Design review of a nanobody against a CENP-V/GFA domain protein

The target is a CENP-V/GFA domain-containing protein from Alphaproteobacteria, or possibly one domain of it: MGEGDSSRLKGRCLCGAVAFAIGGPRATPVACHCTMCRRQSGHYWVSTNVAEADLSIEGSDRLVWYRSSDIAERGFCGTCGSALFWRRPGSGRVAVAMGSLETPTGLTIGRHIFIAEKGDYYAIEDGAELYAGDD

The starting binder is a 121-residue nanobody (VHH): QVQLVESGGGLVQAGGSLRLSCAASGFTSSRIYTHWYRQAPGKEREWVAAITSRGGLTHYADSVKGRFTISRDNAKNTVYLQMNSLKPEDTAVYYCNVEQPGYGHYSDFYWGQGTQVTVSS

Here is the predicted structure of the unmutated complex.
Amino acid sequence: MGEGDSSRLKGRCLCGAVAFAIGGPRATPVACHCTMCRRQSGHYWVSTNVAEADLSIEGSDRLVWYRSSDIAERGFCGTCGSALFWRRPGSGRVAVAMGSLETPTGLTIGRHIFIAEKGDYYAIEDGAELYAGDD
Amino acid sequence: QVQLVESGGGLVQAGGSLRLSCAASGFTSSRIYTHWYRQAPGKEREWVAAITSRGGLTHYADSVKGRFTISRDNAKNTVYLQMNSLKPEDTAVYYCNVEQPGYGHYSDFYWGQGTQVTVSS
Repeated sequence: MGEGDSSRLKGRCLCGAVAFAIGGPRATPVACHCTMCRRQSGHYWVSTNVAEADLSIEGSDRLVWYRSSDIAERGFCGTCGSALFWRRPGSGRVAVAMGSLETPTGLTIGRHIFIAEKGDYYAIEDGAELYAGDD
Repeated sequence: QVQLVESGGGLVQAGGSLRLSCAASGFTSSRIYTHWYRQAPGKEREWVAAITSRGGLTHYADSVKGRFTISRDNAKNTVYLQMNSLKPEDTAVYYCNVEQPGYGHYSDFYWGQGTQVTVSS
């Protein structure tokens, strides 16, 4: 239909117990290759970032927040384990798993971070910007 | 403090061209990612184009592909939107939106004040 920002992107965890939609402006997706992201998601984890006010969640009572560091919480479905969200509490911003969004998303990875911690089993060949750590 | 200043809007006849500028200052890092959005009267804001911090990748909404080009001049910390073959449907307030990456998956977002583009038939 239209290209307008009035279309929201919908997403959900694997089992559907947690469903969500994002509106508003979305950050250029980032792929994080750090050990925490790889252990939680099973591979590098790719997210966009939106204002918390632009994220709506159904089934939030099934969502579990794990504090993975002094500054970060990771939201996952307590039923199926899907890694859905990452946030810095109190910031008003939330990162959302690109892999949990319905396609087409209209978004493309713009950078890879923490490639110094990258797994050995894959190559990065998409032409996006590469950073050894976070930038 | 962070400042974004859009310029280059105006009135133009259909088929004409305009170049919008977004000058960024006050950022502590040159690693900023820039988007253009637009909002027509009575409509929701829509995404138009994006450029990565080093300018290597650009992306466009389908409605503007082939007509608009986003580019950047890192020496001036300025992003441009070259708008060619303008149509009345392109009439809107155009907003510069800058994301500044933080730690990990975090990003800060900043908005300019907008610049009006009016395309007459």

Residues are numbered sequentially along each chain, without an antibody numbering scheme. All structures here are computer models, and every effect on binding is predicted from them rather than measured.

At the start, the binder's CDR3 sets His105 among the target's Cys32, Cys37, Trp45, Ser47, Trp86 and Ala95, while its later residues reach Asn49, Arg93 and the Pro25–Ala27 loop. CDR1 and CDR2 meet the target's acidic C-terminal stretch, around Glu129, Tyr131 and Asp135. This design is the first running best.

Design 1. The Y33V+L57R+S107I+D108E variant of the binder is predicted to gain affinity. In CDR3, Ile107 keeps the serine's contact with target Asn49 and backbone hydrogen bond to Arg93, and adds nonpolar contact with Ala27. Glu108 only grazes Arg93. In CDR2, Arg57 trades leucine's contact with target Ala128 for hydrogen bonds to the Asp126 and Gly127 backbone. Val33 in CDR1 gives up tyrosine's hydrogen bonds to Glu129 and Tyr131, and binder residues 52 and 53 lose theirs to Glu129. No substitution can be credited alone, and all four carry forward.

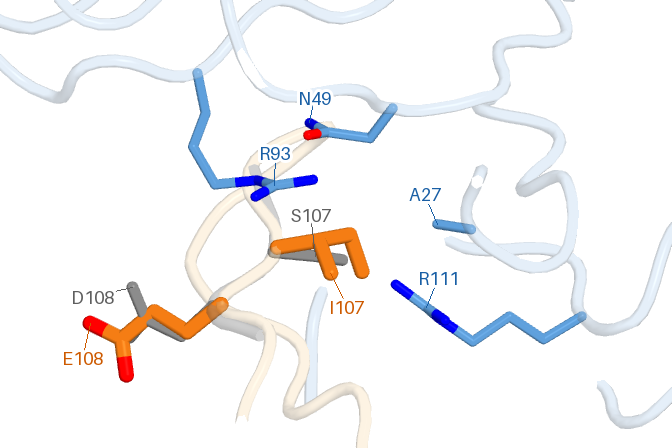
S107I and D108E near target Ala27, Asn49, Arg93 and Arg111, with old side chains gray, new ones orange and target residues blue. These views use one predicted model apiece and draw its polar contacts as dashes; the text counts only contacts that most of the models share.

Design 2. Assuming the binder acquires R31K, the complex is predicted to be about as stable as before. In CDR1, lysine lies against target Tyr131 and Asp135 as arginine does, but lacks the salt bridge to Asp135 and sits near the like-charged Arg111. A long, basic side chain may be enough here. Arg31 stays.

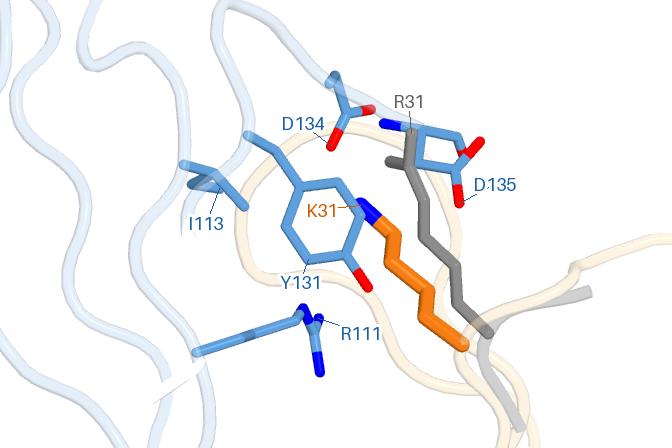
R31K with target Arg111, Tyr131, Asp134 and Asp135.

Design 3. As a variant of the running best, P101V is a weaker binder in the model. Either residue rests on target Arg111, but elsewhere in CDR3 Glu99 loses a hydrogen bond to target Thr28 and Tyr106 loses contact with Arg93. Proline restricts the backbone, so it probably helps hold the loop in shape. It is retained.

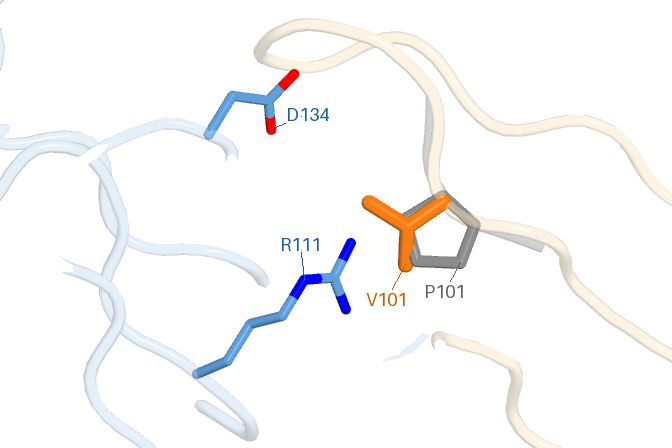
P101V with target Arg111 and Asp134.

Design 4. The Y106W+F109R variant is expected to lose affinity. Trp106 touches the same target residues as tyrosine: Trp86, Arg88, Ser91 and Arg93. Arg109 replaces phenylalanine's packing along Pro25–Ala27 and Arg93 with a hydrogen bond to the Arg26 backbone, and brings a positive charge close to Arg93. The binder's Ile107 also loses its hydrogen bond to Arg93. Repulsion is a plausible cause, though the tryptophan may contribute, and neither is kept.

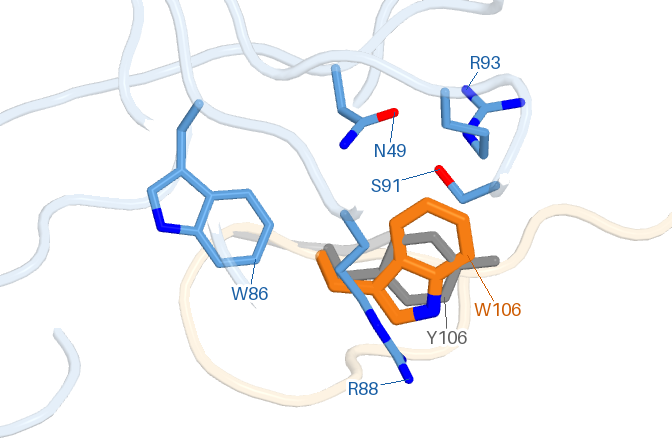
Y106W with target Asn49, Trp86, Arg88, Ser91 and Arg93.

Design 5. With F109M in the binder, the modelled complex is more stable. Methionine keeps the contacts with target Pro25 and Ala27. Those with Arg26 and Arg93 are absent here, although they return in later models. The contacts do not explain the gain, but a flexible nonpolar chain may fit this loop more easily than a rigid ring. Met109 joins the running best.

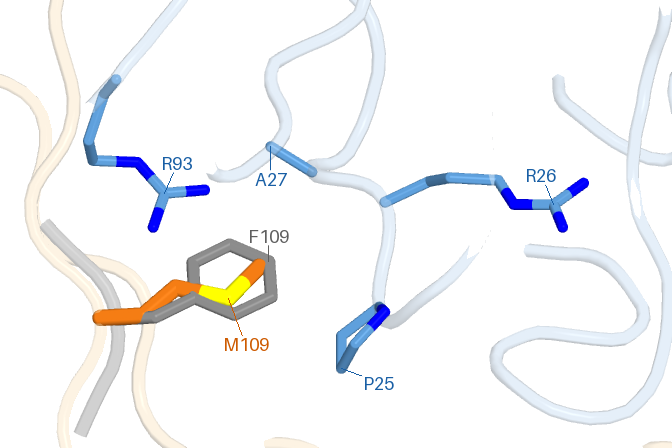
F109M with target Pro25, Arg26, Ala27 and Arg93.

Design 6. G55S is predicted to bind about as well as the running best. This CDR2 position already hydrogen bonds to target Glu129 through its backbone, and serine adds a side-chain bond and some packing. An exposed hydrogen bond competes with water, which may be why it brings no clear return. Gly55 stays.

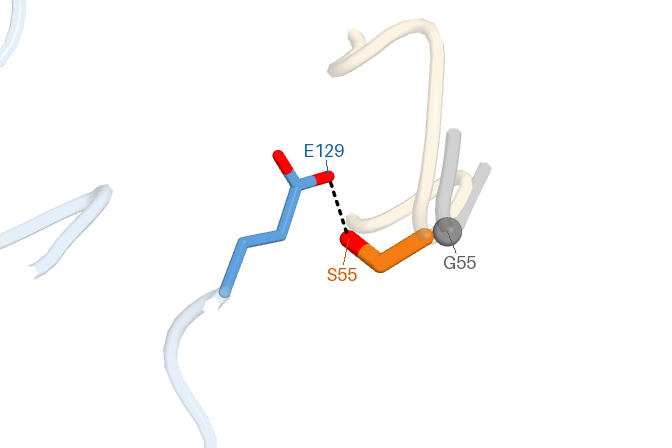
G55S beside target Glu129.

Design 7. The H35N+T52S variant gains affinity in the prediction. At the end of CDR1, histidine only brushes target Met1 and Thr28, whereas asparagine settles against Met1. Position 52 in CDR2 hardly reaches Glu129 with either residue. Elsewhere, binder Ser53 recovers its hydrogen bond to Glu129, Arg57 meets Ala128, and the Asp62 backbone bonds to Glu3, while Ile107 loses some packing against Arg93. The smaller side chains may let the surfaces seat better, and both carry forward.

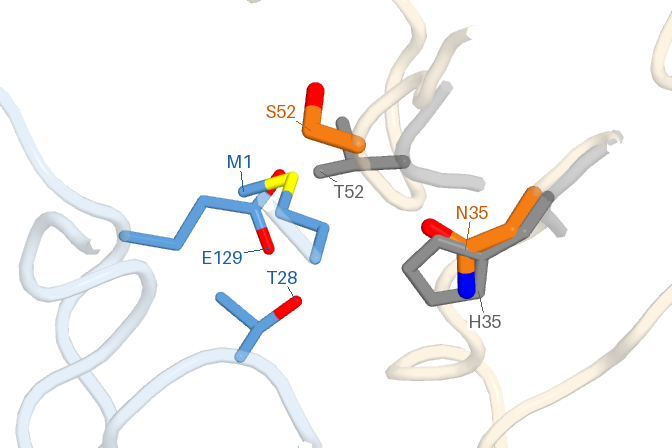
H35N and T52S with target Met1, Thr28 and Glu129.

Design 8. If the binder takes R31H+M109I, the complex is expected to be less stable. His31 stays against target Tyr131 and Asp135 and hydrogen bonds to Tyr131, but loses the salt bridge to Asp134 and the bonds to the target's terminal backbone that arginine makes in the running best. The shorter, branched Ile109 keeps only Arg93, leaving Pro25–Ala27 uncovered. Hydrogen bonds from binder Ser53, Arg57 and Ile107 also drop out. Either substitution could be responsible, and neither is adopted.

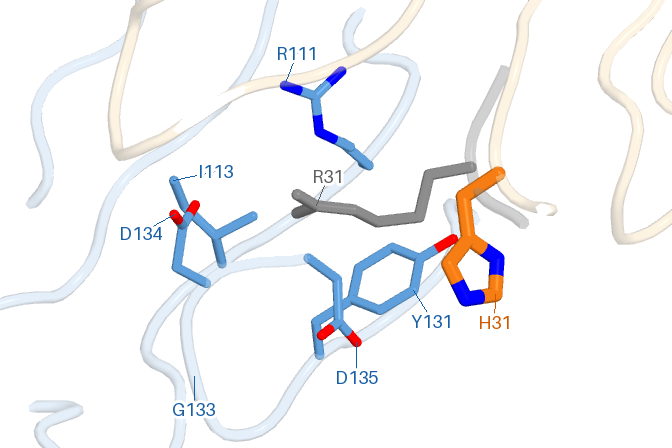
R31H with target Arg111, Tyr131, Asp134 and Asp135.

Design 9. As a variant of the running best, N35L+I107S is predicted to be a much weaker binder. Leu35 leaves target Met1 and only skims Thr28. Ser107 keeps the Asn49 contact and the backbone bond to Arg93 but no longer reaches Ala27. In the framework, Tyr37 parts from target Pro25 and Asp62 from Glu3. Lost packing at either substituted position could explain the drop, so Asn35 and Ile107 both remain.

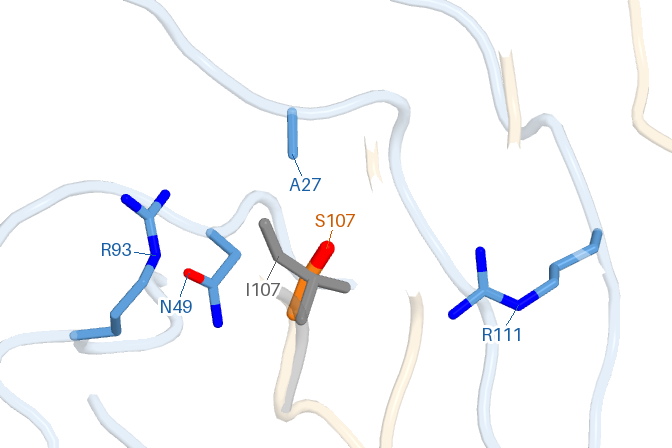
I107S with target Ala27, Asn49, Arg93 and Arg111.

Design 10. The S30N+S53T+R54V+Y103I variant roughly keeps its predicted affinity. Asn30 makes no lasting contact, where serine had little. Thr53 and Val54 give up hydrogen bonds to target Glu129, although valine still leans on it. In CDR3, Ile103 keeps tyrosine's contact with target Ile71 but not with Phe114. These interactions appear dispensable, unless opposing effects cancel. The running best is unchanged.

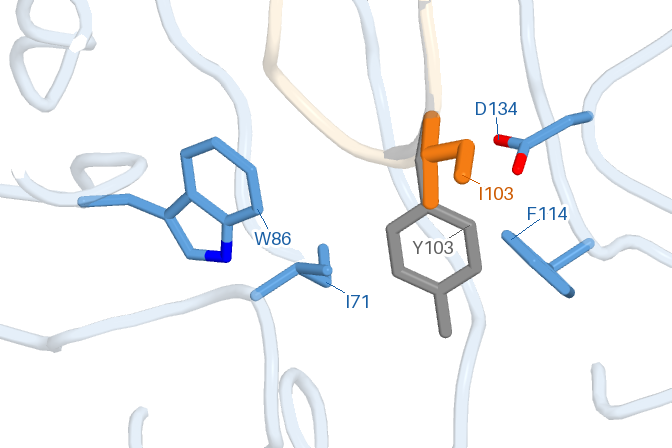
Y103I with target Ile71, Trp86, Phe114 and Asp134.

Design 11. Given S30D+S53P+R57F+H59G, the complex is computed to be less stable. Pro53 cannot donate serine's hydrogen bond to target Glu129, and Phe57 touches Gly127 without arginine's bonds to the backbone there. Asp30 has no steady partner, and position 59 has none before or after. Proline and glycine might disturb the shape of CDR2, but the cause cannot be isolated. None is kept.

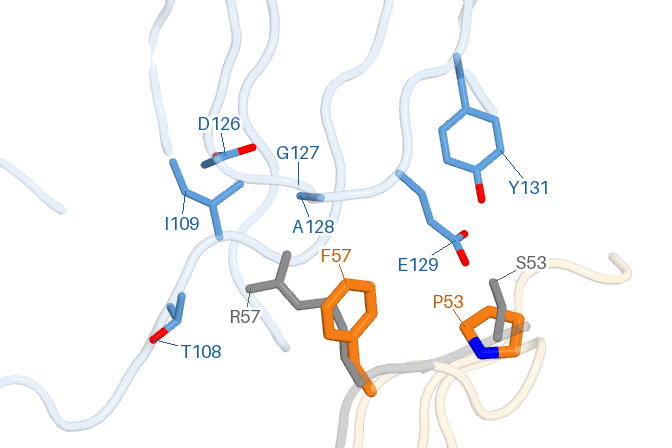
R57F and S53P near target Asp126, Gly127, Ala128 and Glu129.

Design 12. S30T is predicted to be about as effective a binder as the running best. Serine at this CDR1 position only grazes target Asp135, and threonine has no lasting contact. The position seems too peripheral for an extra methyl group to matter. Ser30 stays.

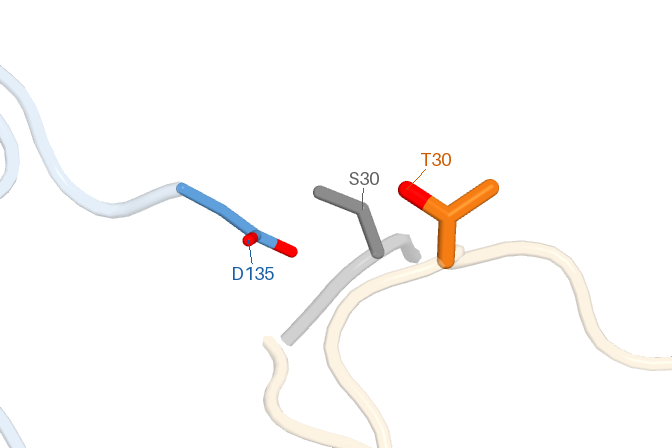
S30T near target Asp135.

Design 13. The G102S+I107S variant suffers a large predicted loss of affinity. Ser102 in CDR3 is only loosely in touch with target Arg111 and Asp134. Ser107 hydrogen bonds to Arg111 and, through its backbone, to Asn49, but isoleucine's packing and the bond to Arg93 are gone. Framework Trp47 also leaves target Gly2 and Glu3, and a new salt bridge from binder Arg54 to Glu129 does not make up the loss. I107S is shared with design 9, which suggests that nonpolar bulk matters here, although it is never tested alone. Both substitutions are dropped.

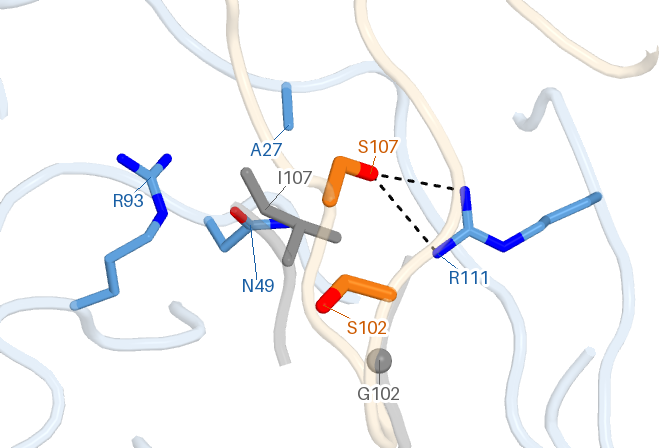
I107S and G102S with target Ala27, Asn49, Arg93 and Arg111.

Design 14. Assuming the binder acquires R54K, predicted stability is about the same. Lysine still lies against target Glu129, but the backbone hydrogen bond disappears, as do those from binder Arg57 to Asp126 and Gly127. As in design 10, this part of CDR2 appears tolerant. Arg54 is retained.

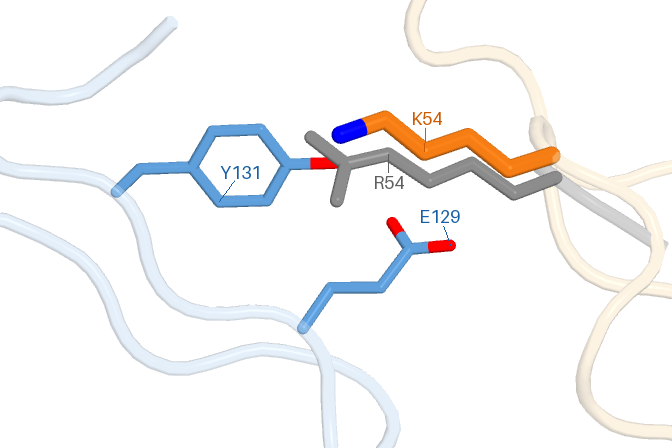
R54K with target Glu129 and Tyr131.

Design 15. As a variant of the running best, R31I+R54H+R57F+Y106L is a far weaker binder in the model. Ile31 loses all hold on the target's acidic tail, His54 scarcely reaches Glu129, and Phe57 has no steady partner. Leu106 keeps target Trp86 and Arg93 but loses Ser91 and Arg88, to which tyrosine hydrogen bonds. Binder Pro101 and Tyr103 also shed contacts. Weakening all three CDRs at once probably accounts for the size of the loss, and nothing carries forward.

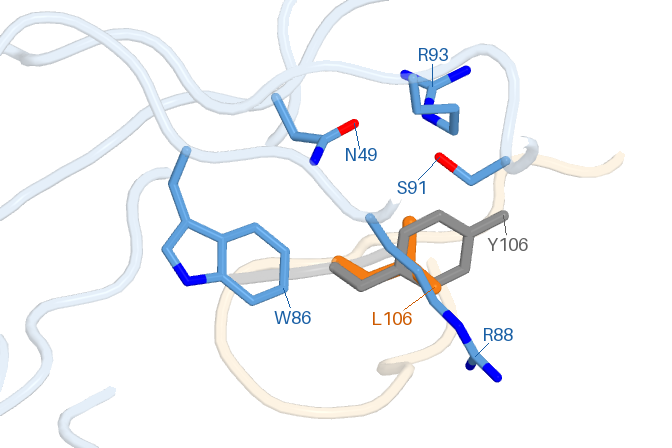
Y106L with target Asn49, Trp86, Arg88, Ser91 and Arg93.

Design 16. The R57N variant is expected to hold its affinity roughly level. Asparagine only skims target Gly127, Ala128 and Glu129, without arginine's hydrogen bonds to the backbone. Those bonds therefore seem to contribute little, and their loss alone is unlikely to explain designs 11 and 15. Arg57 stays.

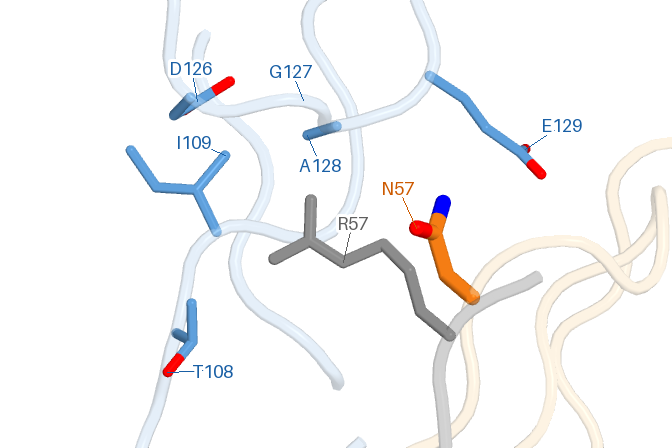
R57N near target Asp126, Gly127, Ala128 and Glu129.

Design 17. With Y106D, the modelled complex is about as stable as before. Aspartate keeps contact with target Trp86, loses Ser91 and Arg93, and replaces tyrosine's hydrogen bond to Arg88 with a salt bridge. The charge pairing may compensate for the lost aromatic surface. Tyr106 is retained.

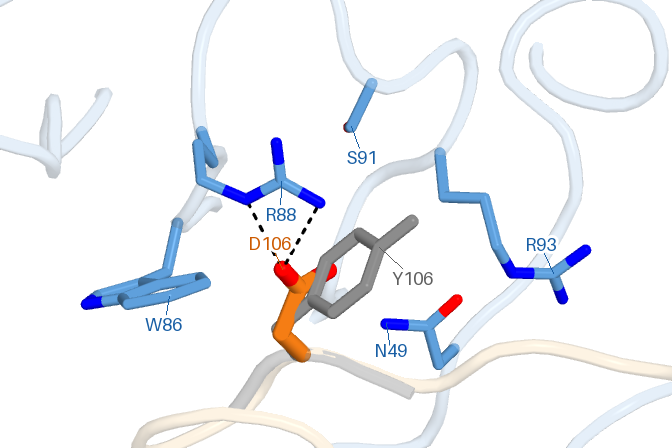
Y106D with target Asn49, Trp86, Arg88, Ser91 and Arg93.

The best design overall is design 7, which carries Y33V+H35N+T52S+L57R+S107I+D108E+F109M. Its interface is modelled with confidence, and it is predicted to bind far better than the starting nanobody.

Final sequence: QVQLVESGGGLVQAGGSLRLSCAASGFTSSRIVTNWYRQAPGKEREWVAAISSRGGRTHYADSVKGRFTISRDNAKNTVYLQMNSLKPEDTAVYYCNVEQPGYGHYIEMYWGQGTQVTVSS

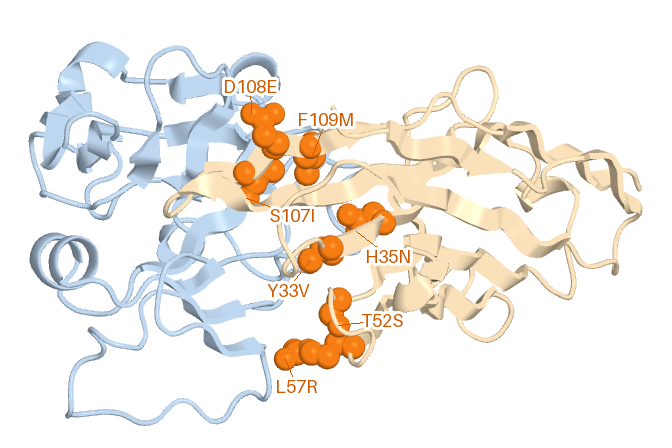
The whole final complex, with the target pale blue, the binder pale orange and side chains that differ from the start as orange spheres.

The predictions favor a binder built around CDR3. His105 sits among target Trp45, Trp86 and their neighbors and hydrogen bonds to Ser47 and Asn49, while Glu99 bonds to Thr28; neither is substituted, so their importance is inferred from contacts. Position 101 favors proline over valine. The target's Pro25–Ala27 loop appears to want nonpolar cover, from isoleucine at binder position 107 and flexible methionine at 109. At 106, tyrosine and aspartate serve about equally, each with a polar link to target Arg88.

Outside CDR3, the models favor a long, basic residue at binder position 31, facing the acidic tail, and the pairing of Asn35 with Ser52. Binder positions 30, 54, 55 and 57 each accept at least one alternative, and hydrogen bonds gained or lost around target Asp126–Glu129 often change little.

The clearest thing to avoid is serine at 107, present in two of the largest predicted losses. Arginine or isoleucine at 109, histidine or isoleucine at 31 and phenylalanine at 57 also appear only in designs predicted to be weaker, though always alongside other substitutions.